# Antibody variants against a winged helix protein from Micrococcaceae

This site asks an antibody to meet a chemically mixed surface, where arginines and acidic side chains lie among leucines, a tyrosine and glycine-rich loops. Covering it means displacing water from charged groups and exposed backbone as well as from nonpolar patches. The target is a winged helix DNA-binding domain-containing protein from Micrococcaceae, and the binder is an antibody Fv.

Target sequence: MNLAMNTYRDDWLKAVIADKAVSGGTWLVASAIACAMGPGRLATTDWQTLNASLRRDRSNPAMLASIKELEDAGYVERYLGDGRASTQGWRLTRPGKE

Starting design: VH: EVQLVQSGAEVKKPGESLKISCKGSGYGVTDRSIGWVRQMPGKGLEWMGMIYLDDSFTRYSPSFQGQVTISADKSITTAYLQWSSLKASDTAMYYCARGLTGITKNSGHPWGQGTLVTVSS VL: DIVMTQTPLSSPVTLGQPASISCRSSQSLLGSDGENGLSWLQQRPGQPPRLLIYKASNRYSGVPDRFSGSGAGTDFTLKISRVEAEDVGVYYCMQNYTLPLTFGGGTKVEIK

Predicted complex (target, then binder):
């Protein structure tokens, strides 16, 4: 993990926490996504694994709601991956209009 | 608002190099992918690859890997598509578009106006 | 690579009548989040493509409500309820489910 990736991760989390469009229940999910961030600002994981990393039931549907909340606010973009149709991933993004 | 403006039409001969550009304006351009799409005369659309301007993270379609180079200069919010040696079969319209790799409402909007590349001897 | 098959290739329609375009993928486009990675694009003559529908059924801002998308998994449909002169052009489905992105072959809509 290089210095530029650490800085982006920190700034991203600060932006998420400061944004009124993102509920407090989603902040923990954002932290889990940030912890999964690797090269390309990609969290190459799936929602079931994110649940497990937060000590939740792997099928807890609240995870999908939190991811959608982040997506709607412009903080994640679904990354399609290199042909892994059953595996999800997200690029950590900043809202383009703000 | 976000806009993509492409460089002008090009007429080239086989074996020549070429670099065409896609200049973006607006905040969201650097945080979203810019994709390149080829449309051969009278044909459909083909995804060539993409780049994020912010960190130059790049991916190619297997069909175009090694055939073209996608690059960026984020200081001027510009993506590039480049050939080292053009072929007549490279004659096509080339579009850039924002966010084709996402599935949000900004995925595939906007598109540039297109750059016509004609390669003939 | 996911193959996208569009039918028909050409759809001549009478002004004011409906048009229906089919898109079939070689594998499911349904993500584990319950969303389908399928978009519809319109390309008017001499213009770049423009986004009509994303996530199989969501109209992009400013797209008239005569355009509707439906389907899930491998079978998707774009419908134009009443074709207008400005709807002439080529329509493409695109999967944004996995890389490389792939397009249908296109459907030309024209007024007869």
């Amino acid at each position: 993990m290089n210095l530029a990736m650490n800085t982006y991760r920190d700034d991203w989390l600060k932006a998420v926490i400061a944004d009124k469009a993102v509920s407090g229940g989603t902040w923990l999910v954002a932290s889990a996504i940030a912890c999964a961030m690797g090269p390309g600002r990609l969290a190459t994981t799936d929602w079931q694994t994110l649940n497990a990393s937060l000590r939740r039931d792997r099928s807890n549907p609240a995870m999908l709601a939190s991811i959608k909340e982040l997506e709607d606010a412009g903080y994640v973009e679904r990354y399609l991956g290199d042909g892994r149709a059953s595996t999800q991933g997200w690029r950590l993004t900043r809202p383009g209009k703000e | 608002e976000v806009q993509l403006v492409q460089s002008g039409a090009e007429v080239k001969k086989p074996g020549e190099s070429l670099k065409i550009s896609c200049k973006g304006s607006g905040y969201g351009v650097t945080d979203r992918s810019i994709g390149w799409v080829r449309q051969m005369p009278g044909k459909g659309l083909e995804w060539m690859g993409m780049i994020y301007l912010d960190d130059s993270f790049t991916r190619y379609s297997p069909s175009f890997q090694g055939q073209v180079t996608i690059s960026a200069d984020k200081s001027i919010t510009t993506a590039y598509l480049q050939w080292s040696s053009l072929k007549a079969s490279d004659t096509a319209m080339y579009y850039c578009a924002r966010g084709l790799t996402g599935i949000t409402k900004n995925s595939g909007h906007p598109w540039g106006q297109g750059t016509l590349v004609t390669v003939s001897s | 690579d996911i193959v996208m098959t569009q039918t028909p290739l050409s759809s001549p329609v009478t002004l004011g009548q409906p048009a229906s375009i089919s898109c079939r993928s070689s594998q499911s486009l349904l993500g584990s989040d319950g969303e389908n990675g399928l978009s519809w694009l319109q390309q008017r003559p001499g213009q770049p493509p423009r986004l009509l529908i994303y996530k199989a059924s969501n109209r992009y801002s400013g797209v008239p409500d005569r355009f509707s998308g439906s389907g899930a998994g491998t079978d998707f449909t774009l419908k134009i309820s009443r074709v207008e002169a400005e709807d002439v052009g080529v329509y493409y489905c695109m999967q944004n489910y996995t890389l490389p992105l792939t397009f249908g072959g296109g459907t030309k809509v024209e007024i007869k």

All structures and effects on binding described here come from computation, not experiment. Numbering is sequential along each chain. Antibody residues are marked heavy or light, and the others belong to the target. Each round is compared with the working design, the best variant up to that point.

## Round 1: heavy Y27Q + heavy D55Q

Heavy Y27 rests against target G96, and heavy D55 forms a salt bridge with R91. The variant ranks far worse than the starting design and is set aside. It cannot be placed reliably on the target, so its contacts are unknown. Removing a negative charge beside R91 is a plausible cause, though the tyrosine may also matter.

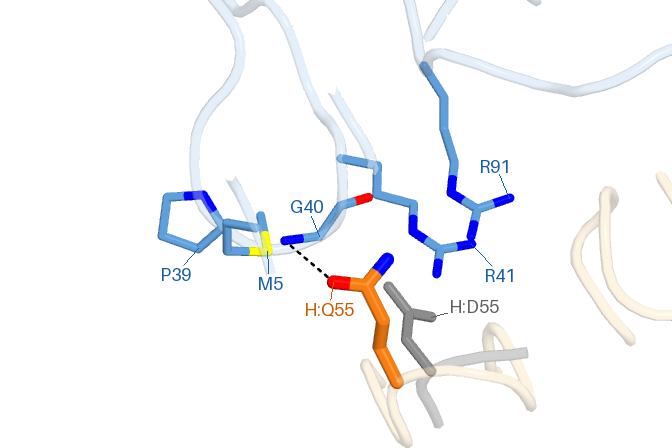
Heavy D55Q near target G40, R41 and R91, with the old side chain gray, the new one orange and target residues blue. Only one of the repeated predictions is pictured each time, with dashes for its possible hydrogen bonds; the description keeps to bonds found in a majority of the models.

## Round 2: light G31A + light D33S

Light G31 grazes target R78 and Q88, while light D33 pairs with R78. Computed binding is essentially unchanged, and neither edit is kept. The alanine lies against R78, and the serine has no lasting partner. New contacts, including a salt bridge from heavy R98 to target E98, may offset the lost charge pair.

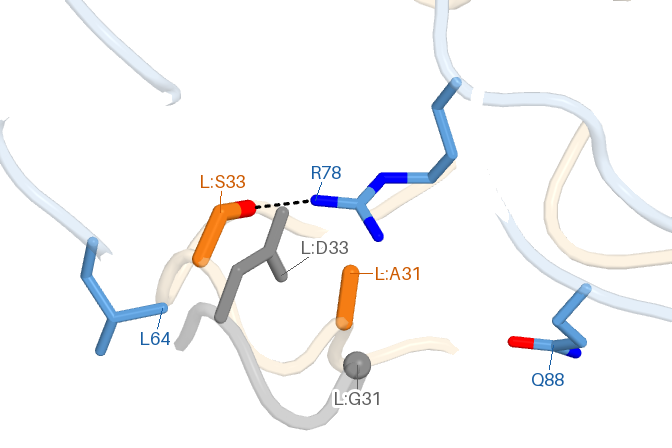
Light G31A + light D33S beside target L64, R78 and Q88.

## Round 3: heavy R32Y + heavy D55E

Heavy R32 touches and hydrogen-bonds to target T93, and heavy D55 pairs with R91. This variant scores below the working design and is dropped. The tyrosine only brushes E77 and R91, while the glutamate trades the salt bridge for a hydrogen bond to the G40 backbone. Side-chain length may therefore matter alongside charge at heavy 55.

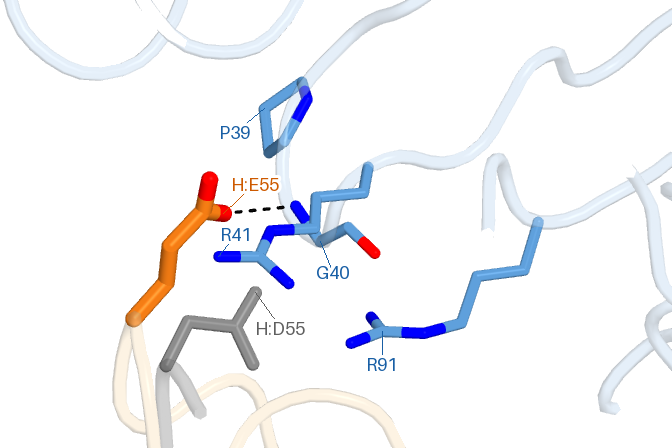
Heavy D55E among target P39, G40, R41 and R91.

## Round 4: heavy Y27K + heavy R98W

Heavy Y27 contacts target G96, whereas heavy R98 has no consistent partner. The ranking hardly moves, and the working design stands. Lysine keeps the G96 contact and tryptophan remains unengaged, which probably explains the tolerance.

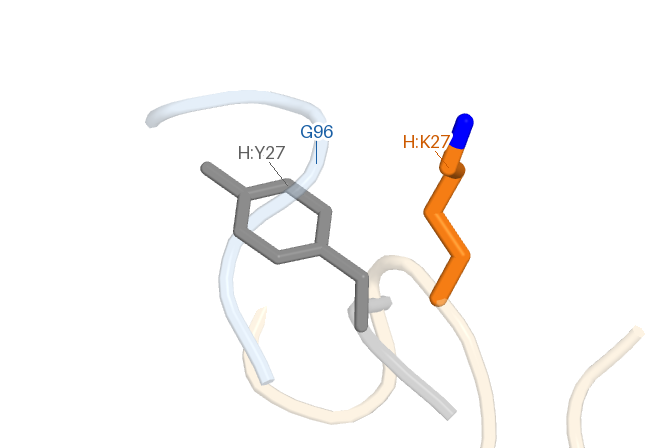
Heavy Y27K beside target G96, with the old binder superimposed on the new pose.

## Round 5: light S32T + light T98Q

Light S32 hydrogen-bonds to target Q88, and light T98 skims L80, G81, G83 and R84. The pair scores about level with the working design and is not retained. Threonine only grazes W47 and Q88, and glutamine remains loosely associated with the L80 loop. The Q88 hydrogen bond appears dispensable here.

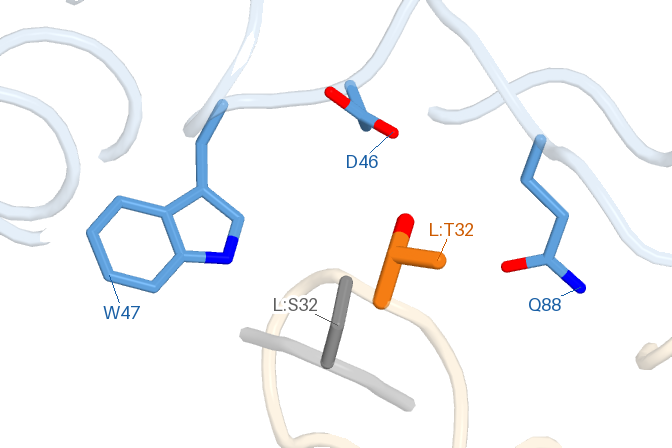
Light S32T near target D46, W47 and Q88.

## Round 6: heavy D31Q + heavy Y52K

Heavy D31 lies against target R94, and heavy Y52 against R91. Computed binding goes down sharply, and both edits are discarded. No dependable pose emerges. Replacing an aromatic ring with a positive charge beside R91 could cause repulsion, but the two edits cannot be separated.

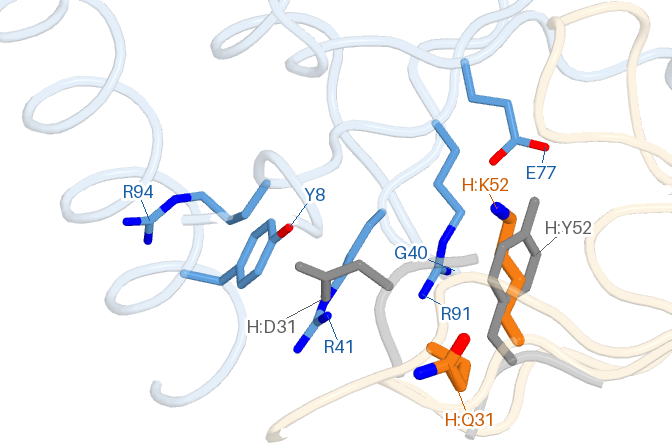
Heavy D31Q + heavy Y52K, overlaid on the earlier pose near target R41, E77, R91 and R94.

## Round 7: heavy D31S + heavy D55S

These aspartates contact target R94 and R91, respectively. The variant ranks worse and is left behind. Heavy S31 hydrogen-bonds to R91 and E98, but heavy S55 makes only glancing contact with G40 and R91. The added hydrogen bonds apparently do not repay the lost salt bridge.

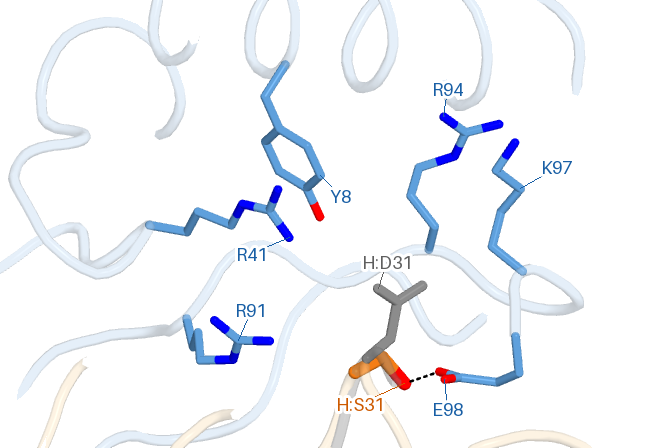
Heavy D31S near target R41, R91, R94 and E98.

## Round 8: light G31H + light T98Q

Both original residues make marginal contacts, light G31 with target R78 and Q88, and light T98 with the L80 loop. Computed binding goes up, and both edits enter the working design. Histidine settles against R78, and glutamine against D82 and G83. Light D33 also reaches L64, although heavy R59 loses its salt bridge with D82.

Closer packing is the likely benefit. Light T98Q brings no gain with a different partner in round 5, so the improvement may depend on the histidine or on the combination.

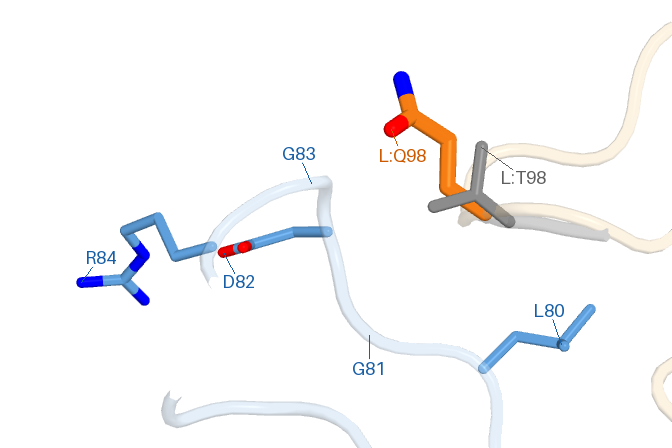
Light T98Q along the target loop from L80 to R84.

## Round 9: heavy D54E + light L99D

Heavy D54 now bridges both target R41 and R91. Light L99 touches L80 and shares a backbone hydrogen bond with G81. The variant scores far below the working design, which stays in place. Glutamate pairs only with R41, while aspartate keeps the backbone bond but loses L80. Both the missing salt bridge and the replacement of nonpolar packing by a charge near D82 could contribute.

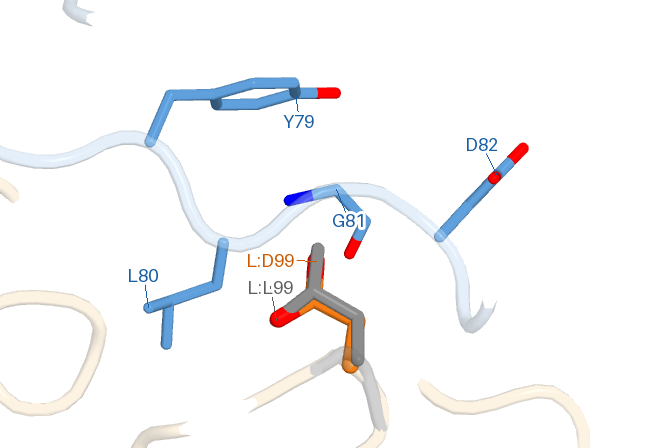
Light L99D beside target Y79, L80, G81 and D82.

## Round 10: heavy S33R + heavy T101L

Heavy S33 lightly contacts target E77, and heavy T101 sits against L80. Computed binding goes down, so neither edit is adopted. Arginine gains a salt bridge with E77 and a hydrogen bond to the R78 backbone, but leucine scarcely reaches L80. Contacts with G96, Y79 and G83 are lost elsewhere, suggesting that the larger side chains disturb the surrounding fit.

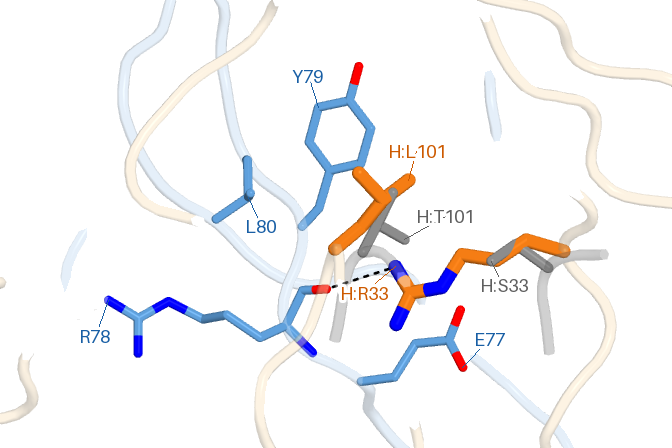
Heavy S33R + heavy T101L beside target E77, R78, Y79 and L80.

## Round 11: heavy D31S + light G37Y

Heavy D31 rests on target R94, while light G37 makes no sustained contact. The variant ranks better and becomes the working design. Heavy S31 meets G74 and hydrogen-bonds through its backbone to T93. Light Y37 lies against R78, which loses its contacts with heavy I103, light H31 and light D33. Heavy M50 gains contact with Y79.

An aromatic ring suits the flat charged group of arginine, which may explain the gain. The serine's share is unresolved, since it also appears in the lower-ranked pair of round 7.

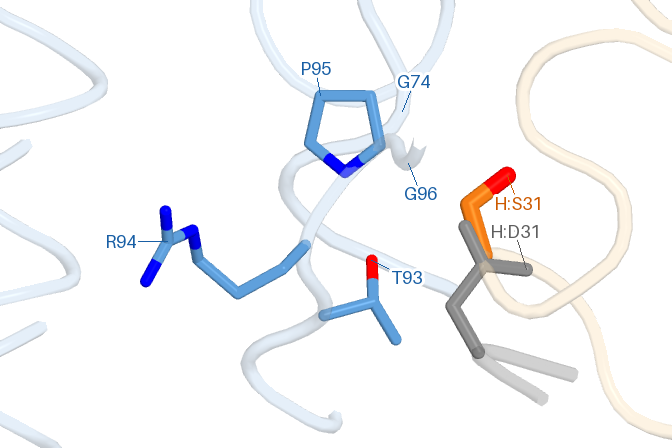
Heavy D31S near target G74, T93 and R94.

## Round 12: heavy S31I + heavy T104R

Heavy S31 engages target G74 and T93, and heavy T104 touches E71. The pair ranks far worse and is rejected. The pose shifts, with isoleucine disengaged and arginine forming salt bridges to E77 and E98. These new charge pairs seem to come at the expense of the established fit, including the contact between heavy R32 and E77.

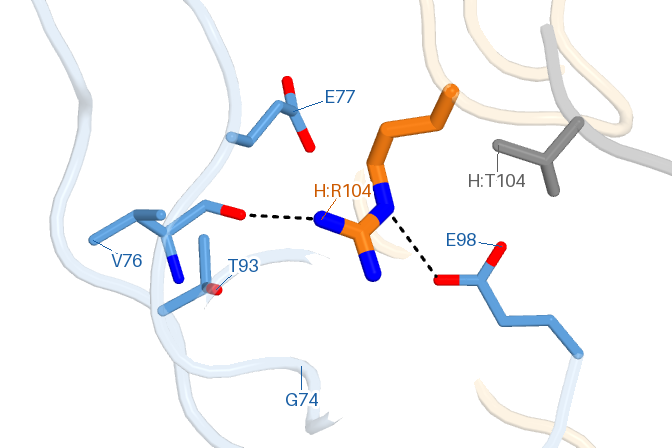
Heavy T104R near target E77, T93 and E98, with the old binder superimposed on the new pose.

## Round 13: heavy Y27L + heavy G102V

Heavy Y27 contacts target G96, and heavy G102 now just grazes E77. The variant scores below the working design and is not kept. Leucine loses G96, while valine presses against E77 and R78. Contacts with E71, Y79 and L64 disappear elsewhere, perhaps because the glycine position has little room for a branched side chain.

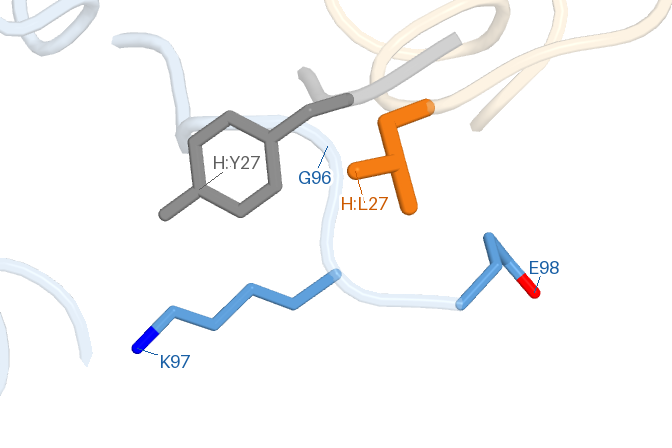
Heavy Y27L with target G96, K97 and E98.

## Round 14: heavy Y27R + heavy T101E

Heavy Y27 and heavy T101 lie against target G96 and L80, respectively. Computed binding goes down steeply, leaving the working design unchanged. Neither replacement holds a target contact. Glutamate is a poor match for nonpolar L80, and the tolerated lysine in round 4 suggests that positive charge at heavy 27 is not the whole explanation.

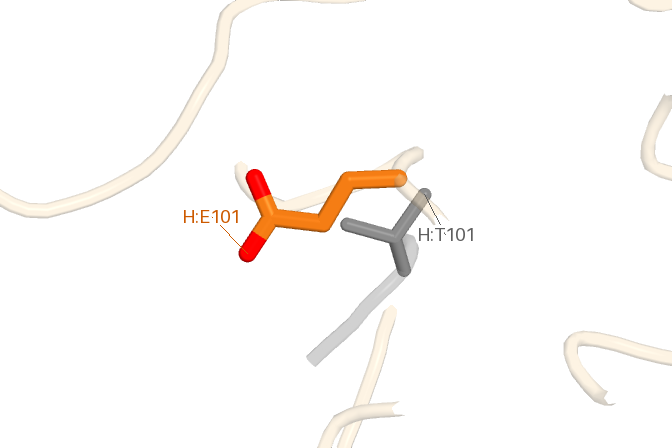
Heavy T101E, with the old binder superimposed on the new pose and no target residue near enough to draw.

## Round 15: heavy M50G + light L99I

Heavy M50 touches target Y79, while light L99 covers L80 and G81. This variant ranks worse and is set aside. Glycine gives up Y79, whereas isoleucine contacts L80 and D82 and preserves the backbone bond to G81. Lost methionine packing is a likely cost, although the altered branching at light 99 may contribute.

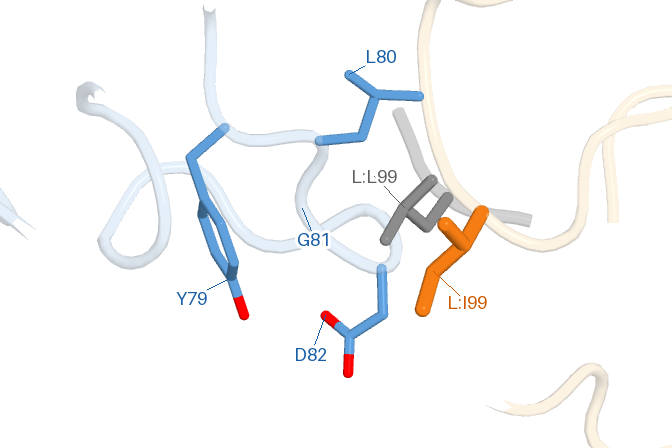
Light L99I beside target Y79, L80, G81 and D82.

## Round 16: heavy L53P + heavy G108S

Neither original residue consistently touches the target. Computed binding stays about the same, and the edits are not carried forward. Proline remains unengaged, while the serine backbone hydrogen-bonds to target E98. Gains around K97 and E98 may be balanced by losses at E71, E77 and Y79.

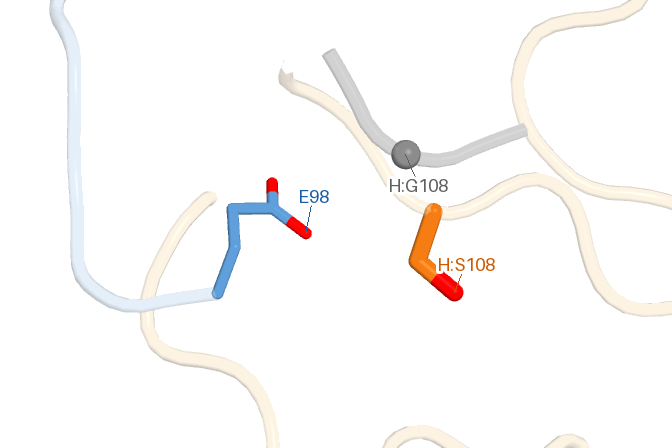
Heavy G108S beside target E98.

## The final design and what the target favors

The best design overall is that of round 11, carrying heavy D31S + light G31H + light G37Y + light T98Q. It ranks far better than the start, and its interface is predicted with confidence.

Final design: VH: EVQLVQSGAEVKKPGESLKISCKGSGYGVTSRSIGWVRQMPGKGLEWMGMIYLDDSFTRYSPSFQGQVTISADKSITTAYLQWSSLKASDTAMYYCARGLTGITKNSGHPWGQGTLVTVSS VL: DIVMTQTPLSSPVTLGQPASISCRSSQSLLHSDGENYLSWLQQRPGQPPRLLIYKASNRYSGVPDRFSGSGAGTDFTLKISRVEAEDVGVYYCMQNYQLPLTFGGGTKVEIK

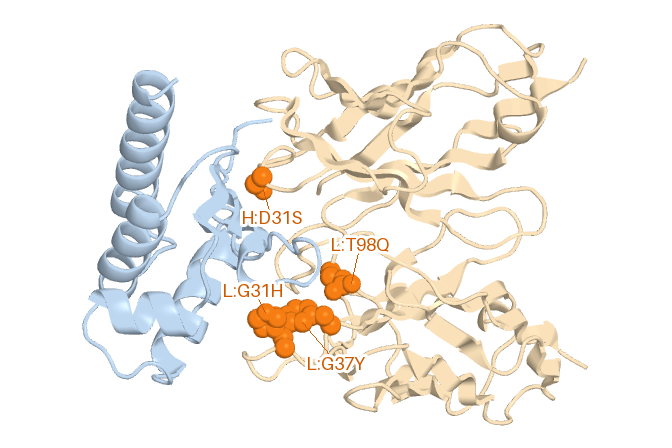
The final complex, with the target pale blue, the binder pale orange and side chains that differ from the start as orange spheres.

Because every variant carries two edits, preferences at single positions are inferences. The predictions favor short acidic side chains at heavy 54 and 55, facing target R41 and R91. Beside them, aromatic heavy Y52 meets E77 and R91, and heavy F57 covers G40 and L42. Small polar residues suit heavy 31 and 33, which hydrogen-bond to T93 and E77, while heavy R32 reaches the backbone of E71 and V76.

Along target R78 to G83, the predictions favor uncharged packing: tyrosine at light 37 against R78, methionine at heavy 50 against Y79, threonine at heavy 101 and leucine at light 99 against L80, and glutamine at light 98 against D82 and G83. At heavy 27, tyrosine or lysine maintains the G96 contact.

The predictions disfavor acids facing L80, lysine at heavy 52, lengthening either heavy D54 or heavy D55, and neutralizing the latter. They also argue against added bulk at heavy 31, 33, 102 and 104, since even variants that gain salt bridges rank worse when the surrounding fit is disturbed.